# Reshaping a helical minibinder against the copper chaperone PCu(A)C

The starting design was a 64-residue minibinder of three helices, which laid its first helix across the target, the copper chaperone PCu(A)C from Oceanospirillaceae. Every structure here was computed, and every verdict on binding was inferred from those structures, with nothing measured.

Target sequence: MPSFSRFAAPLLASLLCVAGPALAEVTVSDAYARAVPPGQSNSAAFLVIRNDADEAVRLIDAASDSAGVVELHTHSEQDGVLKMRRIDAIEIPGRGEHSLAPGADHLMLIGLTRVLSEGDSIGLSLEFSDGQRLQLDVPVKSIMATMQGMQNGHQHHAE

Starting design: DDDDDDEDEDEFLMGQDMLEEMYEKYKKNGGDPEMMEKIEQAFRELEENNDASAVIEFYKEFAR

Backbone model:
């Protein structure tokens, strides 16, 4: 079995690199929730999901201890009227990523149990079709802080 | 009163999504001061008055 002598280099490096993450095969970056004034019952959250597995995975559920319900939503237009619609799952391609962003797929935080102010953090849990669960601390950010230069909207801190 | 009928909360959440998208366009367009001023005005109407009308009208103009 002399197959090693043909390609001497890649065996060692590949094994070491593949042993990288000890955590779930999905990871989240650039997560934030939207600050809302007192009295608002709902908000939204955005994030990027990366899937380091070969097979696609679906985000199928989310929850927060700061909201009664978290729904997966997408943006749609019906008869010239912009509307948000609940969807059952968000697919993340194998070896790829999917962004939840304004005007696209996003998390809707429904029935807030506390005020979400700039500088706060909320707990967010994500459930995936393969049984993975992620628990995140998600910063609360406002558009006004972003416009006034007080923003950390790059989300590069979470890299 | 939150059962997805004609409640203000649907418009508020949509208004927030529109504001974020308009701000992303503002950054891509080189930070036009007139666009920023309209975004700030729409933000105040939405956040202070729970009124997404300005956001919706402005968004439709810039979506063209």
């Amino acid at each position: 079995m002399p197959s090693f002598s043909r390609f001497a280099a890649p065996l060692l490096a590949s094994l070491l690199c593949v042993a990288g993450p000890a955590l779930a095969e999905v990871t989240v970056s650039d997560a934030y929730a939207r600050a809302v004034p007192p009295g608002q019952s709902n908000s939204a959250a955005f994030l990027v999901i990366r899937n380091d597995a070969d097979e696609a995975v679906r985000l199928i559920d989310a929850a927060s201890d700061s909201a009664g319900v978290v729904e997966l939503h997408t943006h749609s237009e019906q008869d010239g009227v912009l509307k948000m619609r609940r969807i059952d799952a968000i697919e993340i391609p194998g070896r790829g990523e999917h962004s939840l962003a304004p005007g696209a797929d996003h998390l809707m935080l429904i029935g807030l149990t506390r005020v979400l102010s700039e500088g706060d953090s909320i707990g967010l849990s994500l459930e995936f079709s393969d049984g993975q669960r992620l628990q995140l601390d998600v910063p609360v950010k406002s558009i006004m802080a972003t416009m006034q230069g007080m923003q950390n909207g790059h989300q590069h801190h979470a890299e | 009163d939150d059962d997805d009928d004609d409640e203000d909360e649907d418009e508020f959440l949509m208004g927030q999504d529109m504001l974020e998208e308009m701000y992303e366009k503002y950054k891509k367009n080189g930070g036009d001061p007139e666009m920023m001023e309209k975004i700030e005005q729409a933000f105040r109407e939405l956040e202070e008055n729970n009124d997404a009308s300005a956001v919706i009208e402005f968004y439709k103009e810039f979506a063209r």

On binder helix 1, Phe12 rested against the target's loop residues Val36, Pro37 and Gln40. Leu13 and Met14 covered strands bearing the target's Leu82, Met84 and Met108, while Glu20 formed a salt bridge with target Arg34. Helix 2 brought Phe43 against a target helix carrying Ile143, Met144 and Met147, and Tyr59 on helix 3 reached target Leu82.

Each candidate added a few swaps to the running best and was compared with it. Swaps always refer to binder residues, and because they came in groups, their individual effects remained uncertain.

## The middle of helix 1 and its surroundings

Candidate 1 combined Asp17Pro and Glu20Arg and was predicted to be harmful. No reliable pose emerged. Proline tends to disrupt a helix, and arginine put a positive charge where Glu20 had paired with the target's Arg34, so either swap could have been responsible.

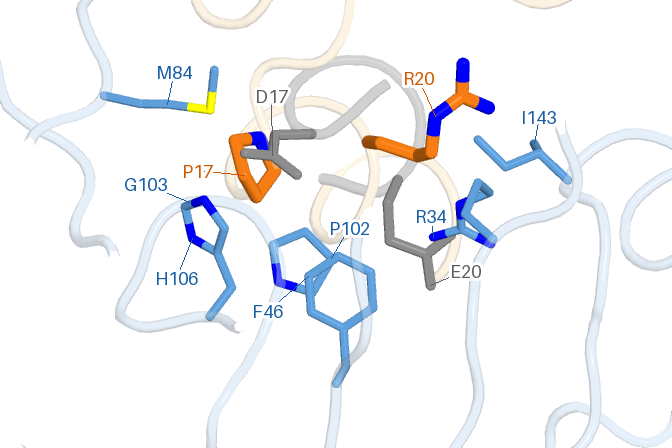
Asp17Pro and Glu20Arg laid onto the earlier pose near target Arg34, Pro102 and Ile143, with old side chains gray, new ones orange and target residues blue. Dashes in these pictures mark polar contacts in a single prediction; a bond that most other predictions lack is treated as absent in the text.

Candidate 2, Glu20Val with Phe43Tyr, was predicted to be helpful and became the running best. Val20 gave up the salt bridge and a hydrogen bond to target Tyr32, packing instead against target Ile143 and Met147. Tyr43 kept the contacts with target Ile143 and Met144. A small hydrophobic residue plausibly suited this greasy helix, and binder Asp17 now paired with target Arg34.

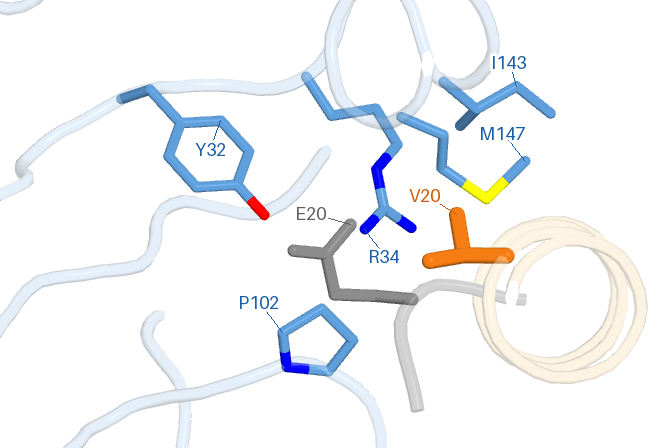
Glu20Val among target Tyr32, Arg34, Ile143 and Met147.

Asp10Ala and Glu47Gln, in candidate 3, proved harmful in the prediction and left the pose uncertain. Asp10 had only grazed target Met84 and Met108, as Glu47 on helix 2 had grazed target Pro37 and Ile143. Such faint contacts did not explain the loss.

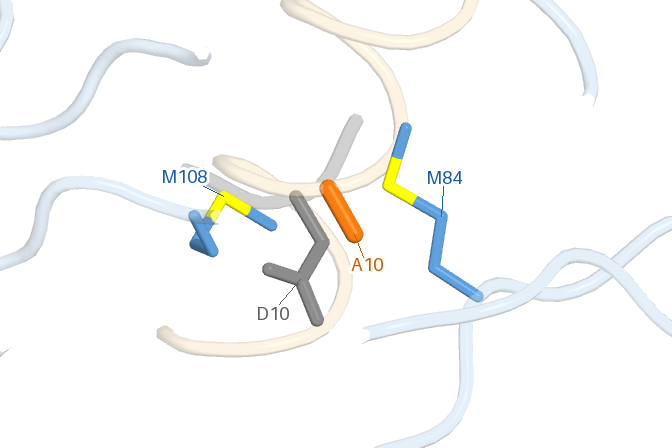
Asp10Ala beside target Met84 and Met108.

Candidate 4 brought Leu13Ala, Asp17Ala and Glu24Met, a set predicted to be very harmful. It could not be placed with confidence. Leu13 had packed against target Asn42, Ser43 and Met108, and Asp17 had held target Arg34, so the alanines probably removed both a hydrophobic anchor and a charge pair. Glu24 had made no lasting contact.

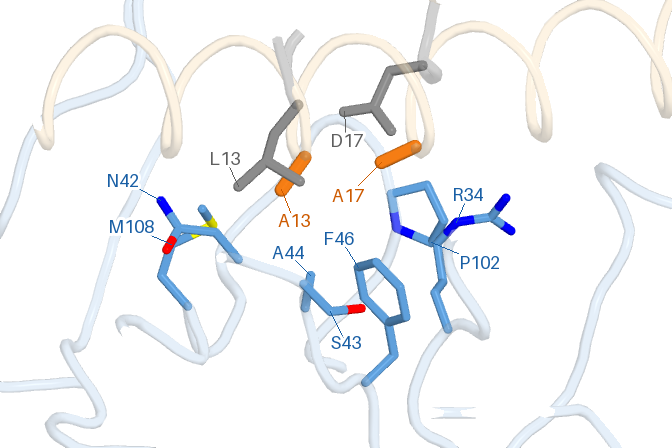
Leu13Ala and Asp17Ala near target Arg34, Asn42 and Met108.

For candidate 5, Gln16Phe with Tyr26Phe, the predicted harm was large, again without a dependable pose. Gln16 had lain against target Arg34 and Ile143 while hydrogen bonding to the backbone of target Ala35. A phenyl ring cannot make that bond and may have been too bulky. Tyr26 had no steady partner on the target.

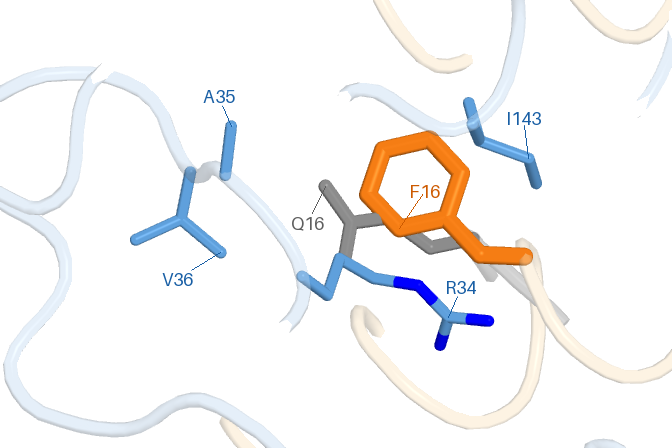
Gln16Phe beside target Arg34, Ala35 and Ile143.

## The early turns of helix 1 and the target's strands

Candidate 6 paired Glu9Gln with Ala63Lys and was predicted to be helpful, so both swaps were carried forward. Glu9 had hydrogen bonded to target Ser41 and Asn42. Gln9 instead leaned on target Lys83 and bonded to the backbone of target Met84, a role suited to an amide, which can donate hydrogen bonds. Lys63, on helix 3, made no steady contact in this model.

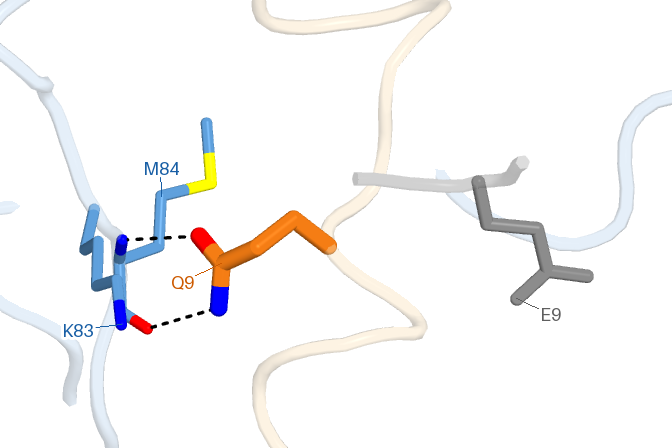
Glu9Gln near target Lys83 and Met84, with the old binder laid onto the new pose.

Leu13His and Tyr43Trp made candidate 7 very harmful by prediction. His13 kept leucine's neighbours and added a hydrogen bond to the backbone of target Asn42, while Trp43 extended its packing to target Met147. The contacts alone did not account for the decline, though burying polar histidine against target Met108 may have been costly.

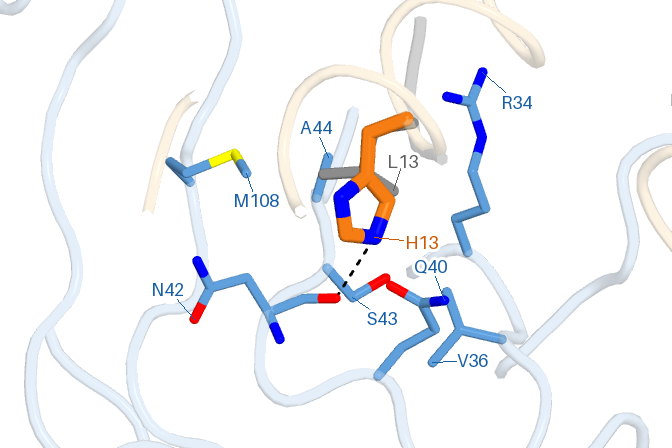
Leu13His among target Asn42, Ser43 and Met108.

Candidate 8 carried Asp10Tyr, Tyr23Ala and Glu47Ala, together predicted to be harmful. Tyr10 traded aspartate's hydrogen bond to target Asn42 for broader packing that included target His73 and Met84. Ala23, however, lost tyrosine's bond to the backbone of target Met147, and Ala47 had no steady contact. The two truncations may have outweighed anything the new ring offered.

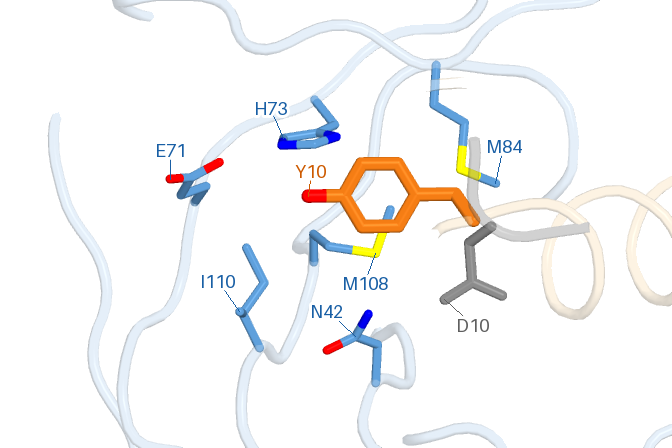
Asp10Tyr near target Asn42, His73, Met84 and Met108.

In candidate 9, Asp10Tyr came with Leu13Phe and Asp17Glu; the trio was predicted to be helpful and became the running best. Tyr10 and Phe13 both packed on target Met84 and Met108, and Phe13 also reached target Ala44 and His106. Aromatic rings generally sit well against methionine. The longer Glu17 kept the salt bridge to target Arg34 and added hydrogen bonds to target His75 and the backbone of target Gly103. Asp10Tyr had now appeared in both a loss and a gain, showing how much accompanying swaps could matter.

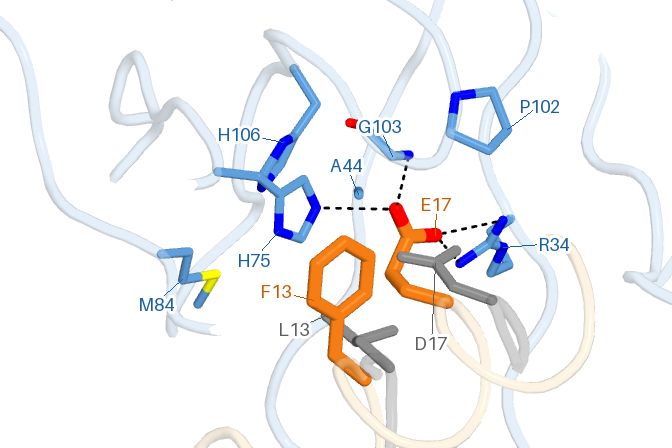
Leu13Phe and Asp17Glu with target Arg34, Ala44, His75, Met84, Gly103 and His106.

Candidate 10, Tyr10Phe plus Gln16Met, was predicted to be strongly harmful and yielded no trustworthy pose. Phe10 removed only a hydroxyl from the ring lying on target Met84 and Met108. Met16 removed the amide beside target Arg34 and Ile143. Together with candidate 5, this hinted that position 16 needed a polar tip.

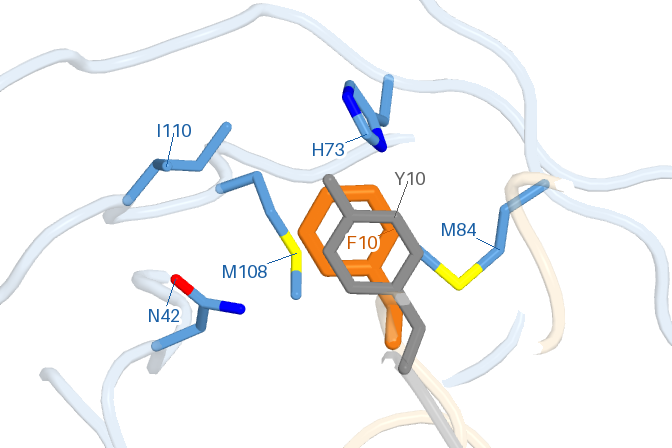
Tyr10Phe near target His73, Met84 and Met108.

## The interface rim and the region around target Arg34

The prediction for candidate 11, Glu24Leu with Tyr59Ser, was harmful. Leu24 touched target Met150 just as glutamate had, but Ser59 no longer reached target Leu82. A salt bridge that binder Lys63 made with target Glu77 in the running best also vanished, suggesting weaker support from helix 3.

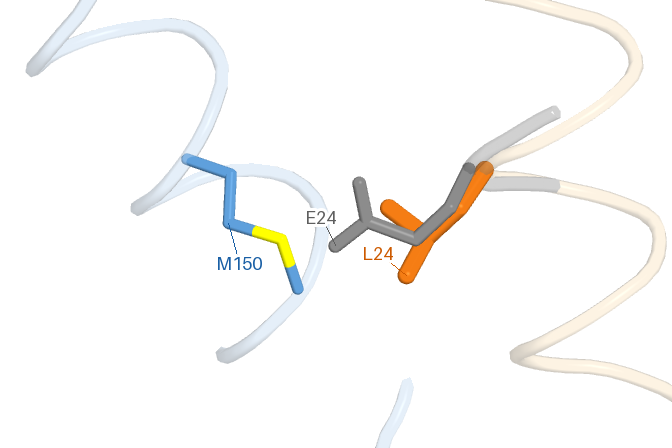
Glu24Leu beside target Met150.

Candidate 12 joined Glu17Asp, Glu24Ala and Lys27Val and was also predicted to be harmful. Asp17 retained target Arg34 and Gly103 but lost target His75, perhaps for lack of reach. Ala24 stayed on target Met150, and Val27 moved there from target Gln151. The binder's Lys63 salt bridge was again missing, offering another possible cause.

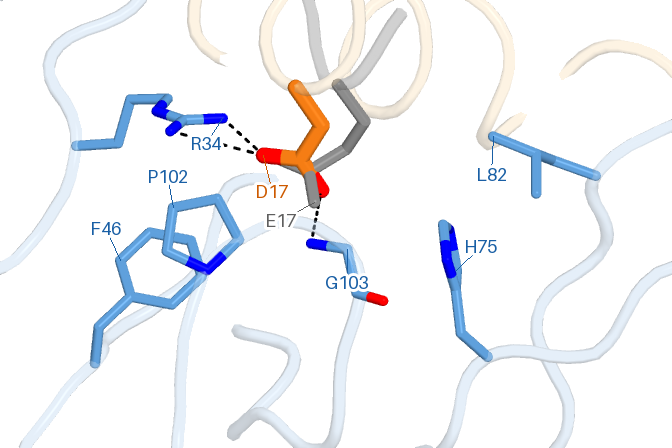
Glu17Asp near target Arg34, His75, Pro102 and Gly103.

Phe12Leu, Glu17Lys and Glu47Arg formed candidate 13, which was predicted to be severely harmful. Its placement was unresolved. Lys17 set a positive charge where glutamate had met target Arg34, probably causing repulsion. Leu12 also removed the ring lying on target Val36 and Pro37, and Arg47 reversed a charge at the edge of that loop.

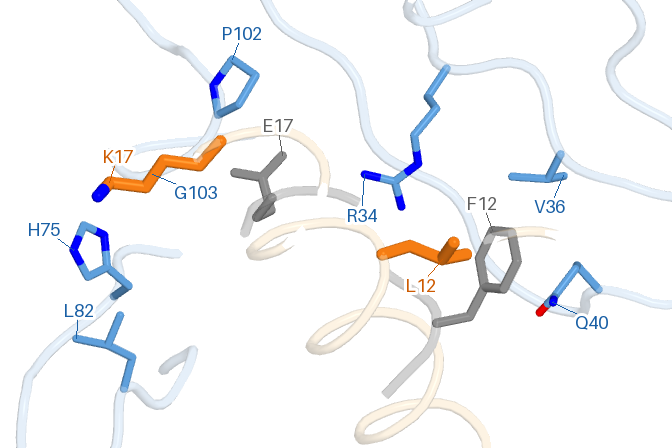
Glu17Lys and Phe12Leu near target Arg34, Val36, Gln40 and His75.

Candidate 14 introduced Glu17Leu, Tyr23Phe and Tyr59Phe, with a very harmful predicted effect and no convincing pose. The phenylalanines preserved the rings that had met target Met147 and Leu82. Leucine could supply neither Glu17's salt bridge nor its hydrogen bonds, making it the likeliest cause.

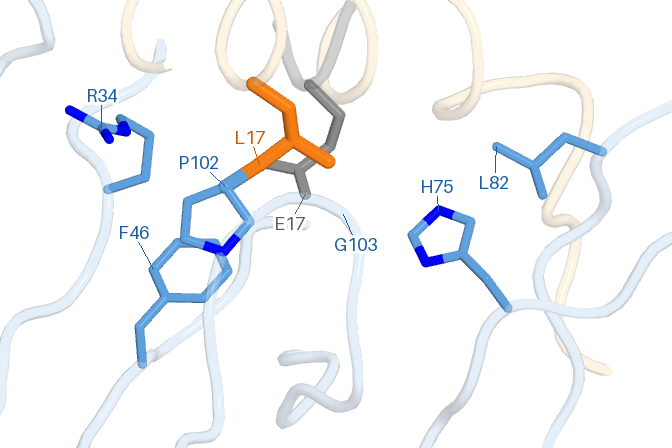
Glu17Leu near target Arg34, Phe46, His75 and Gly103.

With Glu7Asp and Lys27Tyr, candidate 15 was predicted to be harmless but no improvement, so the running best stood. The shorter Asp7 lost a salt bridge to target Lys83, and Tyr27 rested on target Gln151 as lysine had. These opposite ends of helix 1 appeared tolerant, unless the two effects cancelled.

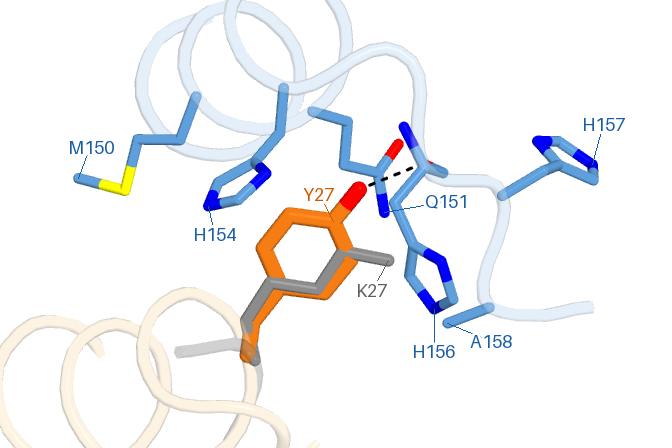
Lys27Tyr beside target Met150, Gln151 and His154.

Candidate 16 coupled Glu17Leu with Tyr43Lys and was predicted to be highly harmful. The binder adopted a different pose. Leu17 packed against target Arg34, Phe46 and Pro102 without any polar bond, while Lys43 left target Ile143 and Met144 for Met147 and Met150. Losing both a charge pair and an aromatic anchor probably let the binder shift.

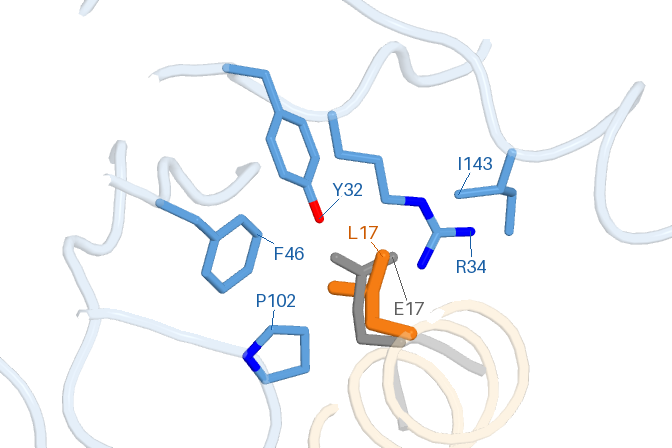
Glu17Leu near target Arg34, Phe46 and Pro102, with the old binder laid onto the new pose.

## The methionine patch and the binder's outer surface

Tyr10Leu and Glu47Phe, in candidate 17, were predicted to do great harm. Leu10 kept target Met84 but lost Met108, and binder Glu17 lost its bond to target His75. Phe47 packed more fully on target Pro37 and Ile143, yet this evidently did not compensate.

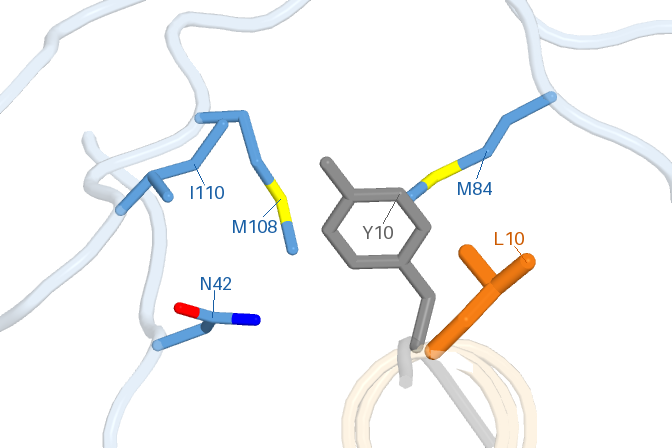
Tyr10Leu beside target Met84 and Met108.

Candidate 18, Tyr10Lys with Phe12Tyr, came out very harmful in the prediction and had no well-defined pose. Lysine replaced the ring on target Met84 and Met108 with a flexible, charged chain. Tyr12 added a hydroxyl where phenylalanine had fitted against target Val36, Pro37 and Gln40. Either could have upset the packing.

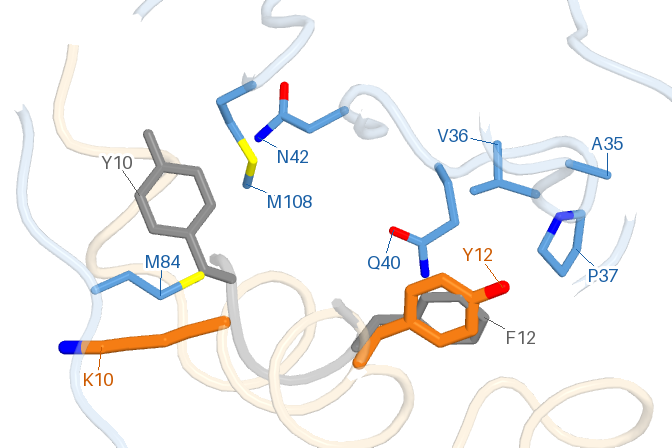
Tyr10Lys and Phe12Tyr near target Val36, Pro37, Met84 and Met108.

Candidate 19 combined Lys28Glu on helix 1 with Met35Lys on helix 2; it was predicted to be helpful and became the running best. Neither position held a steady target contact before or after. Binder Tyr10 gained packing on target His73, but the contacts gave no direct explanation, and the effect may have come through the binder's own fold or surface charge.

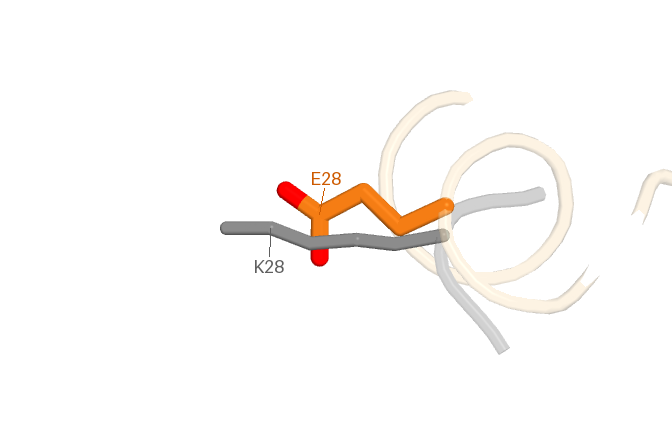
Lys28Glu, with no target residue close enough to be drawn.

## What the target wants from a binder

Candidate 19 was the best design overall, with a confidently modelled interface and far better predicted binding than the start. It carried Glu9Gln, Asp10Tyr, Leu13Phe, Asp17Glu, Glu20Val, Lys28Glu, Met35Lys, Phe43Tyr and Ala63Lys.

Final design: DDDDDDEDQYEFFMGQEMLVEMYEKYKENGGDPEKMEKIEQAYRELEENNDASAVIEFYKEFKR

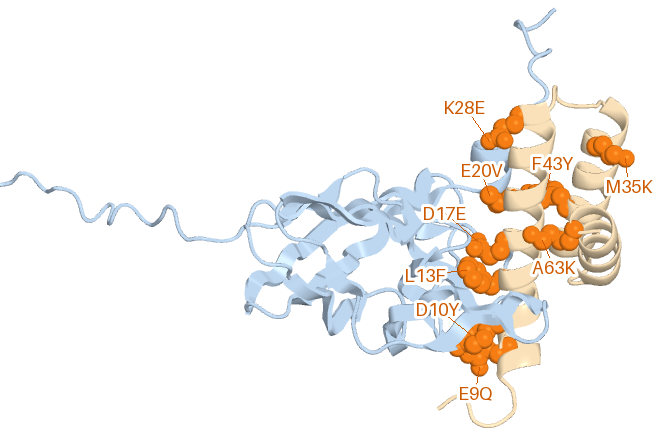
The whole final complex, with the target pale blue, the binder pale orange and side chains that differ from the start as orange spheres.

The predictions favored a first helix with hydrophobic anchors and well-placed polar groups. Binder Tyr10 and Phe13 covered the target's Met84 and Met108, Met14 lay on its Leu82 and Met84, and Phe12 fitted its Val36 and Pro37 loop. Position 17 did best with an acid, preferably glutamate, which in the final model paired with target Arg34 and bonded to the backbone of target Gly103. Beside it, Gln16 offered an amide to the backbone of target Ala35.

Against the target helix bearing Ile143, Met144 and Met147, the favored arrangement was a compact hydrophobic residue at binder position 20, flanked by tyrosines at 23 and 43. Binder Tyr59 secured the other edge at target Leu82.

The predictions argued against candidates with a neutral or positive residue at binder position 17, a nonpolar one at 16, alanine or histidine at 13, or lysine at 10 or 43. Every candidate that replaced Phe12, Glu47 or the established Tyr10 also fared worse, although none of those swaps was tested alone. Extra contacts were no guarantee of improvement, and the favored designs matched rings to the target's methionines while keeping an acid opposite its Arg34.